A minibinder against an Acuticoccus gamma-butyrobetaine hydroxylase-like domain

A tryptophan in a loop near the N terminus is the landmark of this site, which continues along a beta strand and across a neighbouring hydrophobic patch. The target is the gamma-butyrobetaine hydroxylase-like N-terminal domain-containing protein from Acuticoccus, and the binder is a 66-residue minibinder. All structures and binding outcomes here are computed, and none comes from an assay.

Target sequence: MQPIPWPTRLTVNRDHSVLTVDYDDGTRHAVSAELLRVMTPSAERTGHGARQVIGGKRGVTIRSIDPVGRYAVRIGFDDGHDTGLYTFETLHNLGTSPDELFAAYEAELAKVALSRDRPGIAPAPS

Starting design: MITLFLLRNGSYLRIEEEDGKYTFYYAEPDDKDKPIKYKLFIVSNAKKIEYYVDGDTVYIRFEDEQ

Predicted complex (target, then binder):
Amino acid sequence: MQPIPWPTRLTVNRDHSVLTVDYDDGTRHAVSAELLRVMTPSAERTGHGARQVIGGKRGVTIRSIDPVGRYAVRIGFDDGHDTGLYTFETLHNLGTSPDELFAAYEAELAKVALSRDRPGIAPAPS
Amino acid sequence: MITLFLLRNGSYLRIEEEDGKYTFYYAEPDDKDKPIKYKLFIVSNAKKIEYYVDGDTVYIRFEDEQ
Repeated sequence: MQPIPWPTRLTVNRDHSVLTVDYDDGTRHAVSAELLRVMTPSAERTGHGARQVIGGKRGVTIRSIDPVGRYAVRIGFDDGHDTGLYTFETLHNLGTSPDELFAAYEAELAKVALSRDRPGIAPAPS
Repeated sequence: MITLFLLRNGSYLRIEEEDGKYTFYYAEPDDKDKPIKYKLFIVSNAKKIEYYVDGDTVYIRFEDEQ
């Protein structure tokens, strides 16, 4: 397992739609609020036995961001979800190939009859 | 706009901007309850604010309104 670089700077843009992370190795990642929300590491998504796919989050914004220890940030969203604890490793993974992750998410939405505009939570297709 | 500059010891600088008003906090991330934040100062009517990071030091330059 390769250690991730240290995140030196986190920026939530003015309309709260994007989190930008600058790392000490010069890497800069941008992760949309929607991607953060639908990839939440909370029990809402990870389930108690089955990973969930979350729809209806187009346009969601970041309401709060608070560091936790030396390893994570807690991110709250304007839909009231605030239980996601995003480790720096998770943030780095999300920022590495965000478009590929988002495309895979959209494919899962279609398989479970949800969409970015249709709210709901469904078990991930096998 | 929210900007966090994270120090490796768990402390951080937090800068909140709204309508040209910048509020600066120094914070310690006590993860048991919530971060302890100390409001340091407010910069109002700043025309431009720039941040520059060099190692473990954050330099902040701002121009005031003329």

The binder's first strand pairs with the target's strand, with backbone hydrogen bonds from Ile2, Leu4 and Leu6 to target Val12, Leu10 and Thr8, respectively. Just beyond, binder Arg8 lies against the landmark, target Trp6, and forms a salt bridge with target Asp24. Each candidate is made from the best design so far and judged against it.

For I2H+R14V, the predicted outcome is a large loss of affinity. Beforehand, binder Ile2 rests on target Ile65, while binder Arg14 hydrogen-bonds to that residue's backbone and pairs with target Asp66. The candidate cannot be placed reliably on the target, so I can only suspect that disturbing these contacts is the cause. Both swaps are dropped.

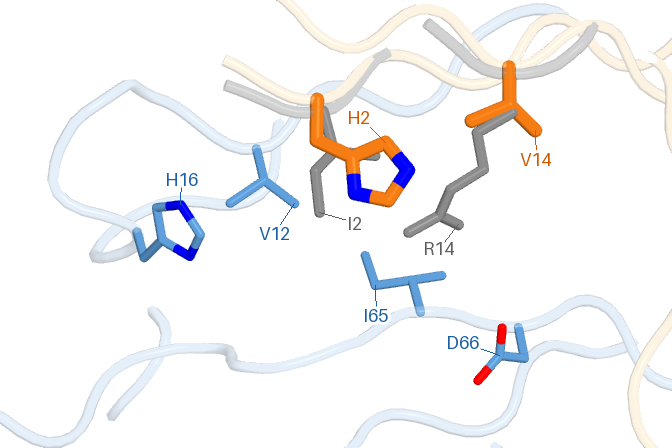
I2H+R14V near target Val12, His16, Ile65 and Asp66, with old side chains gray, new ones orange and target residues blue. Only one of the repeated predictions is pictured each time, with dashes for its possible hydrogen bonds; only those that persist from model to model count as bonds in the text.

With S11G+D33N, modelled binding appears essentially unaffected. Binder position 11 makes no lasting contact either way. Binder Asn33, unlike the aspartate, touches target Val68 and hydrogen-bonds to the backbone of target Gly69, but this brings no evident net benefit, and the starting design stays.

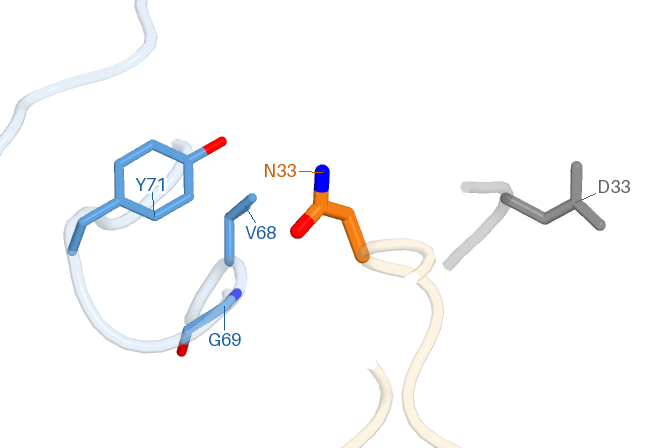
D33N near target Val68, Gly69 and Tyr71, with the old binder laid onto the new pose.

The E17D+D31T form is predicted to perform on a par with the starting design. The shorter binder Asp17 still forms the salt bridge with target Arg14, and binder position 31 gives up only a glancing contact with target Gly69. Neither swap is kept.

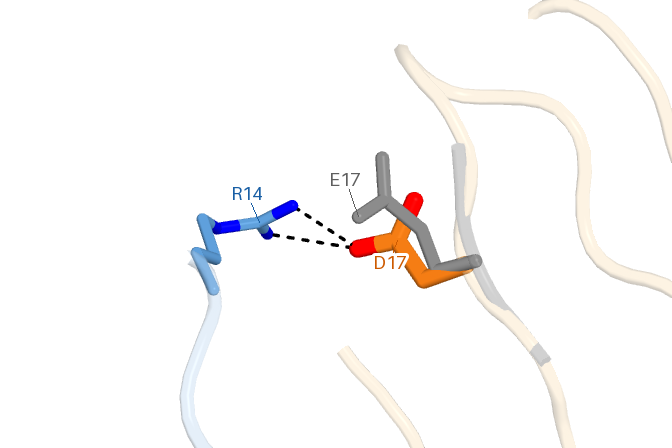
E17D beside target Arg14.

Think of P29L+V53M as an upgrade to predicted binding. Binder Leu29 extends the proline's contact with target Gly69 to Arg70, and binder Met53 reaches target Thr8, where valine made no stable contact. Binder Asp33 also gains a salt bridge with target Arg70. The longer side chains plausibly broaden the interface, though I cannot divide the credit. Both swaps are carried forward.

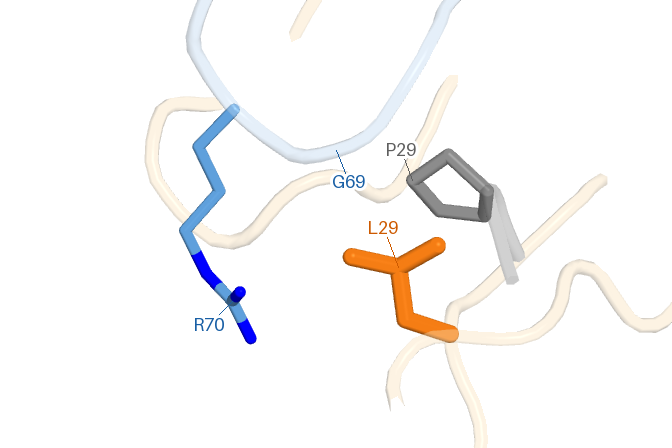
P29L beside target Gly69 and Arg70, with the old binder laid onto the new pose.

T3I+Y12W is expected to lower affinity. Binder position 3 still lies against target Arg9, and position 12 against target Pro67. Binder Met1 leaves target Thr11, but binder Ile2 and Tyr51 pick up packing, so the contacts offer no clear explanation. The pair is discarded.

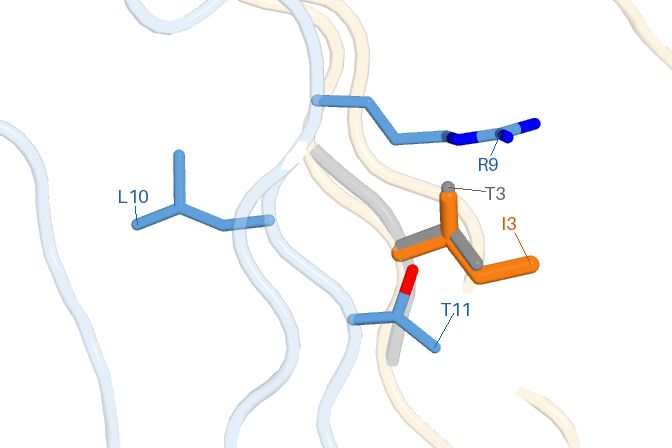
T3I beside target Arg9, Leu10 and Thr11.

For Y12W+Y22D, the prediction is a loss of affinity. Binder Trp12 again takes over the tyrosine's contact with target Pro67, and binder position 22 stays off the interface. Suspicion falls on the tryptophan, which this candidate shares with the previous one, although aspartate could also unsettle the binder's own sheet. Neither is retained.

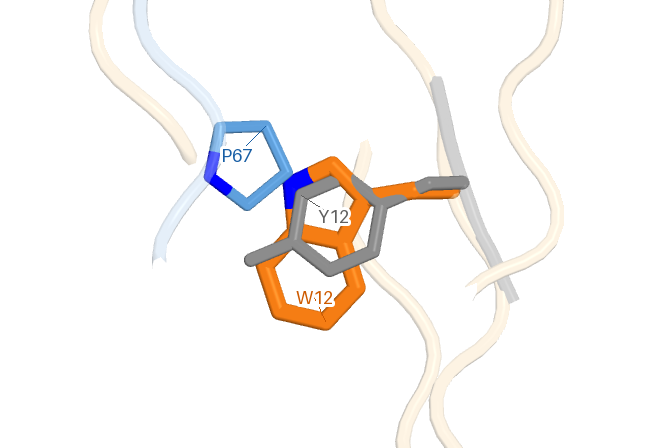
Y12W beside target Pro67.

In the presence of F5I+R8I, computed binding appears diminished. Binder Phe5 lay along target Arg9, whereas Ile5 only grazes target Thr8. Binder Ile8 keeps neither the arginine's packing on target Trp6 nor its salt bridge with target Asp24, and binder Leu6 lets go of that tryptophan too. Either swap could be responsible, and both are dropped.

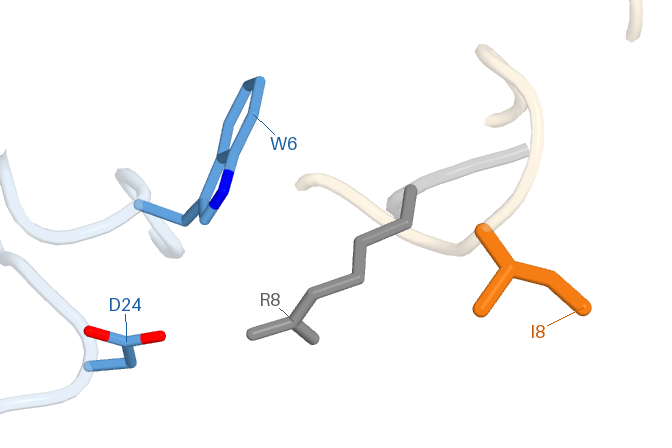
R8I near target Trp6 and Asp24.

The L29F+Y51R form is predicted to perform far worse than the best design so far. Binder Phe29 covers target Pro67, Val68 and Gly69 but gives up target Arg70, which also loses its salt bridge with binder Asp33. Binder Arg51 gains a backbone hydrogen bond with target Arg9, which the tyrosine only brushed, yet it brings like charges together. That repulsion or the lost bridge may explain the drop, so Leu29 and Tyr51 stay in the binder.

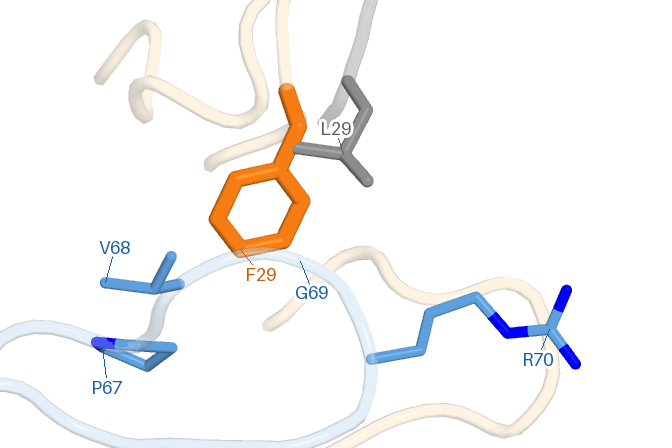
L29F beside target Pro67, Val68, Gly69 and Arg70.

L6W+G10Q amounts to a severe downgrade in predicted binding. Binder Leu6 sits among target Trp6, Leu10 and Phe88. Its replacement reaches target Val73 but leaves the target's tryptophan, and binder Arg8 loses both its partners. Binder Gln10 leans on target Arg70, whose hydrogen bond with binder Asn9 disappears. I infer that the added bulk displaces the binder's loop, and the candidate is set aside.

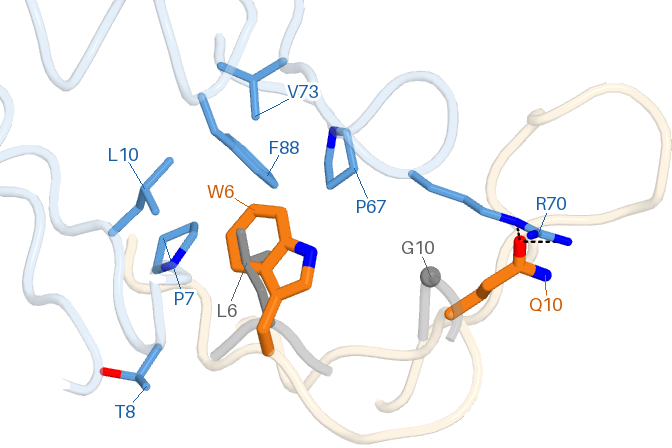
L6W+G10Q among target Thr8, Leu10, Pro67, Arg70, Val73 and Phe88.

L4Y+L6K is expected to lower affinity sharply. The two binder leucines cover hydrophobic target residues, including Leu10, Ile65 and Phe88, and with these replacements no trustworthy pose emerges. Burying a lysine's charge is a likely cost, and the tyrosine's hydroxyl may add to it. Neither goes forward.

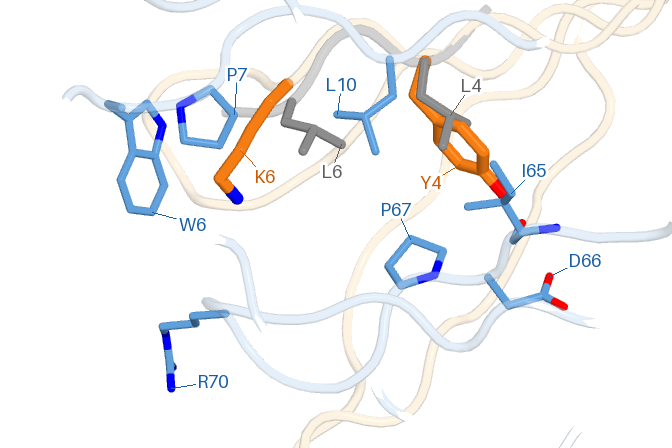
L4Y+L6K near target Trp6, Pro7, Leu10, Ile65 and Pro67.

For R8M+L29V, the computed outcome is a loss of affinity. Uncharged binder Met8 abandons target Trp6 and Asp24 and merely brushes target Arg70. The shorter binder Val29 reaches only target Gly69, and the bridge from binder Asp33 to target Arg70 breaks. Both regions seem to suffer, and the swaps are dropped.

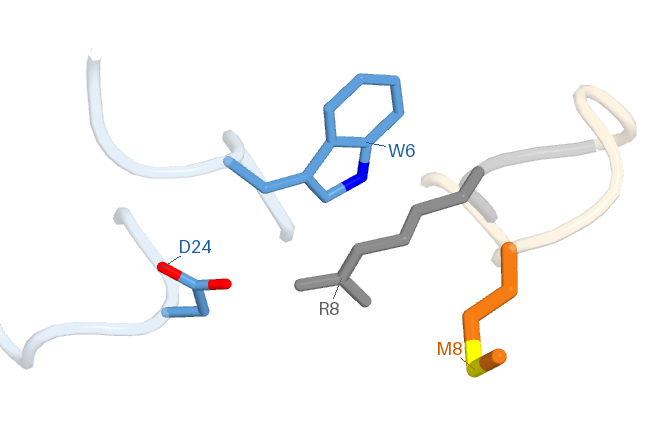
R8M near target Trp6 and Asp24.

With L4N+R8K, modelled binding appears weaker. Polar binder Asn4 preserves the strand pairing but no longer packs against target Leu10 or Ile65. Binder Lys8, despite its charge, holds neither target Asp24 nor Trp6, which suggests that arginine's flat guanidinium group matters here. The best design so far is unchanged.

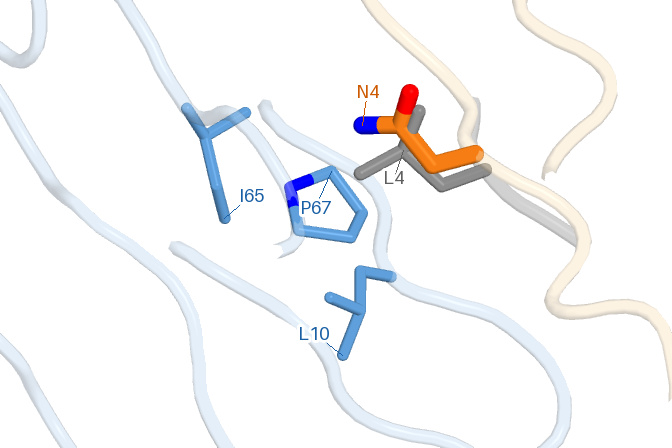
L4N beside target Leu10, Ile65 and Pro67.

The M1E+R8P form is predicted to fall short of the best design so far. Binder Glu1 keeps the methionine's contact with target Thr11 but loses target Asn13. Binder Pro8 has no lasting contact, so the hold on target Trp6 and Asp24 is again missing, probably at some cost. Neither swap is kept.

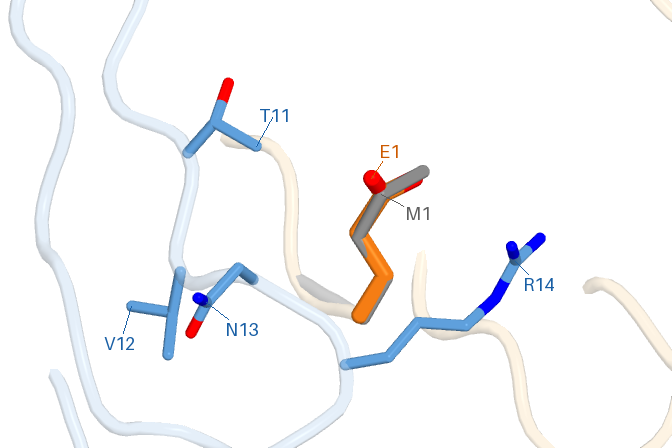
M1E near target Thr11, Val12, Asn13 and Arg14.

Think of L4I+L7R as neutral for predicted binding. Binder Ile4 loses target Ile65 but still covers target Leu10 and Pro67, and binder position 7 only skims target Trp6 either way. Binder Leu6 parts from that tryptophan with no evident penalty, hinting that Arg8's own contacts were the more important loss in earlier candidates. These swaps are not adopted.

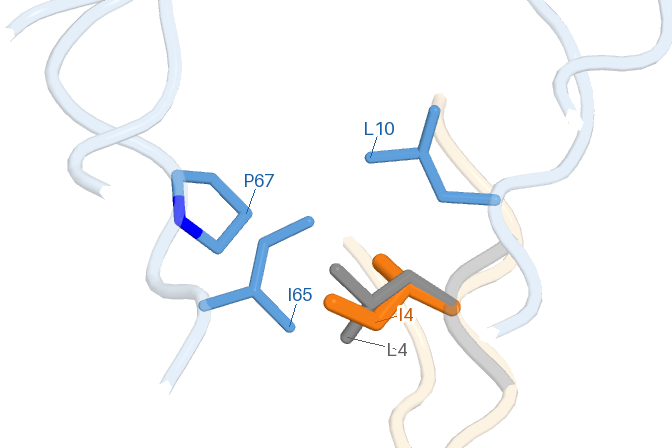
L4I beside target Leu10, Ile65 and Pro67.

M1E+T3I is expected to reduce affinity. Binder Glu1 again lacks the contact with target Asn13, while binder Ile3 meets target Arg9 as threonine does. Both swaps have appeared in other weaker candidates, but so small a change in contacts explains little. Both are discarded.

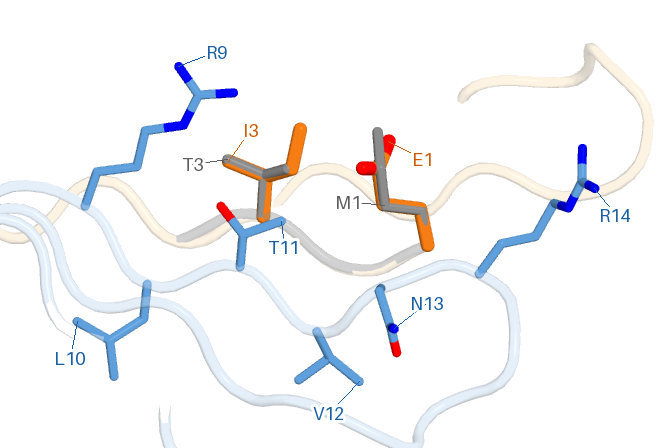
M1E+T3I along the target from Arg9 to Arg14.

For L4W+A46P, the predicted outcome is a gain of affinity. Binder Trp4 keeps the strand pairing and the leucine's contacts with target Leu10, Ile65 and Pro67, and adds target Val12. The broad indole seems to cover this hydrophobic patch well enough to offset binder Ile2 and Arg14 leaving target Ile65, and binder Met1 leaving target Asn13. Binder Pro46 lies in a loop off the interface, though it could act indirectly. Both swaps are carried forward.

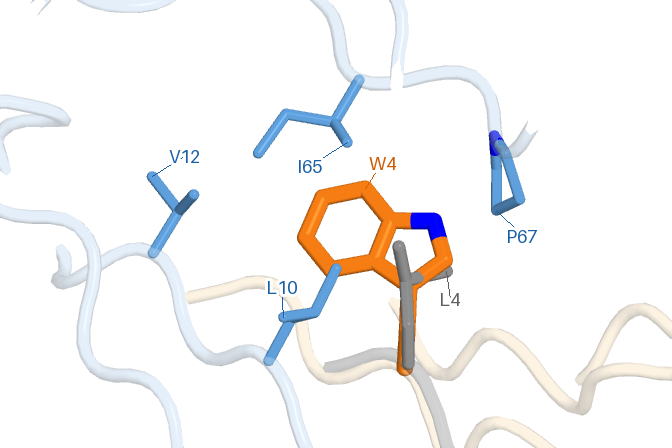
L4W among target Leu10, Val12, Ile65 and Pro67.

In the presence of W4L+P35I, computed binding appears diminished. Binder Leu4 falls short of target Val12, although binder Met1, Ile2 and Arg14 recover their earlier contacts. Binder position 35 has no stable contact before or after. Since Pro46 is still in the binder, this points to Trp4 as the source of the previous gain, with P35I leaving some doubt. The candidate is dropped.

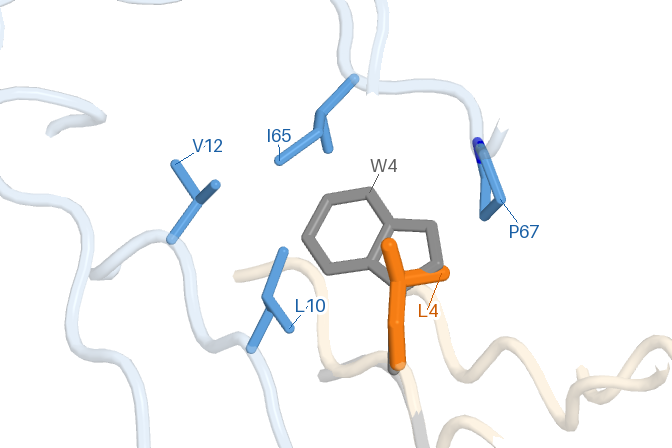
W4L among target Leu10, Val12, Ile65 and Pro67.

The best design overall carries L4W+P29L+A46P+V53M. It has a confidently modelled interface and is predicted to bind far better than the starting design.

Final design: MITWFLLRNGSYLRIEEEDGKYTFYYAELDDKDKPIKYKLFIVSNPKKIEYYMDGDTVYIRFEDEQ

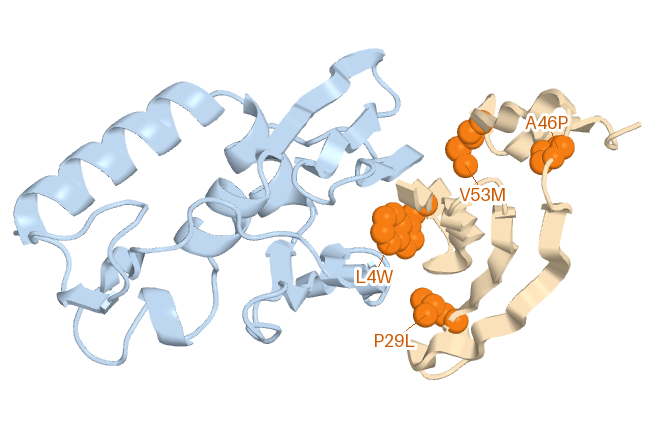
The whole final complex, with the target pale blue, the binder pale orange and side chains that differ from the start as orange spheres.

The predictions favor a binder strand that pairs with target Thr8, Leu10 and Val12 and lays hydrophobic side chains on the adjoining patch. Tryptophan does best at binder position 4, where leucine and isoleucine are serviceable. Leucine is favored at binder position 6, and arginine at 8, where it alone of the residues tried engages target Trp6 and Asp24. Around this core, the favored design sets Leu29 on target Gly69 and Met53 on target Thr8, with salt bridges from binder Glu17, Asp33 and Lys37 to target Arg14, Arg70 and Asp66, respectively.

Because the swaps come in pairs, warnings about single positions are inferences. The predictions argue against a polar group at binder position 4, extra bulk or charge at 6, and replacing Arg8, even with lysine. They also lean against glutamate at binder position 1, isoleucine at 3, tryptophan at 12, and phenylalanine or valine at 29.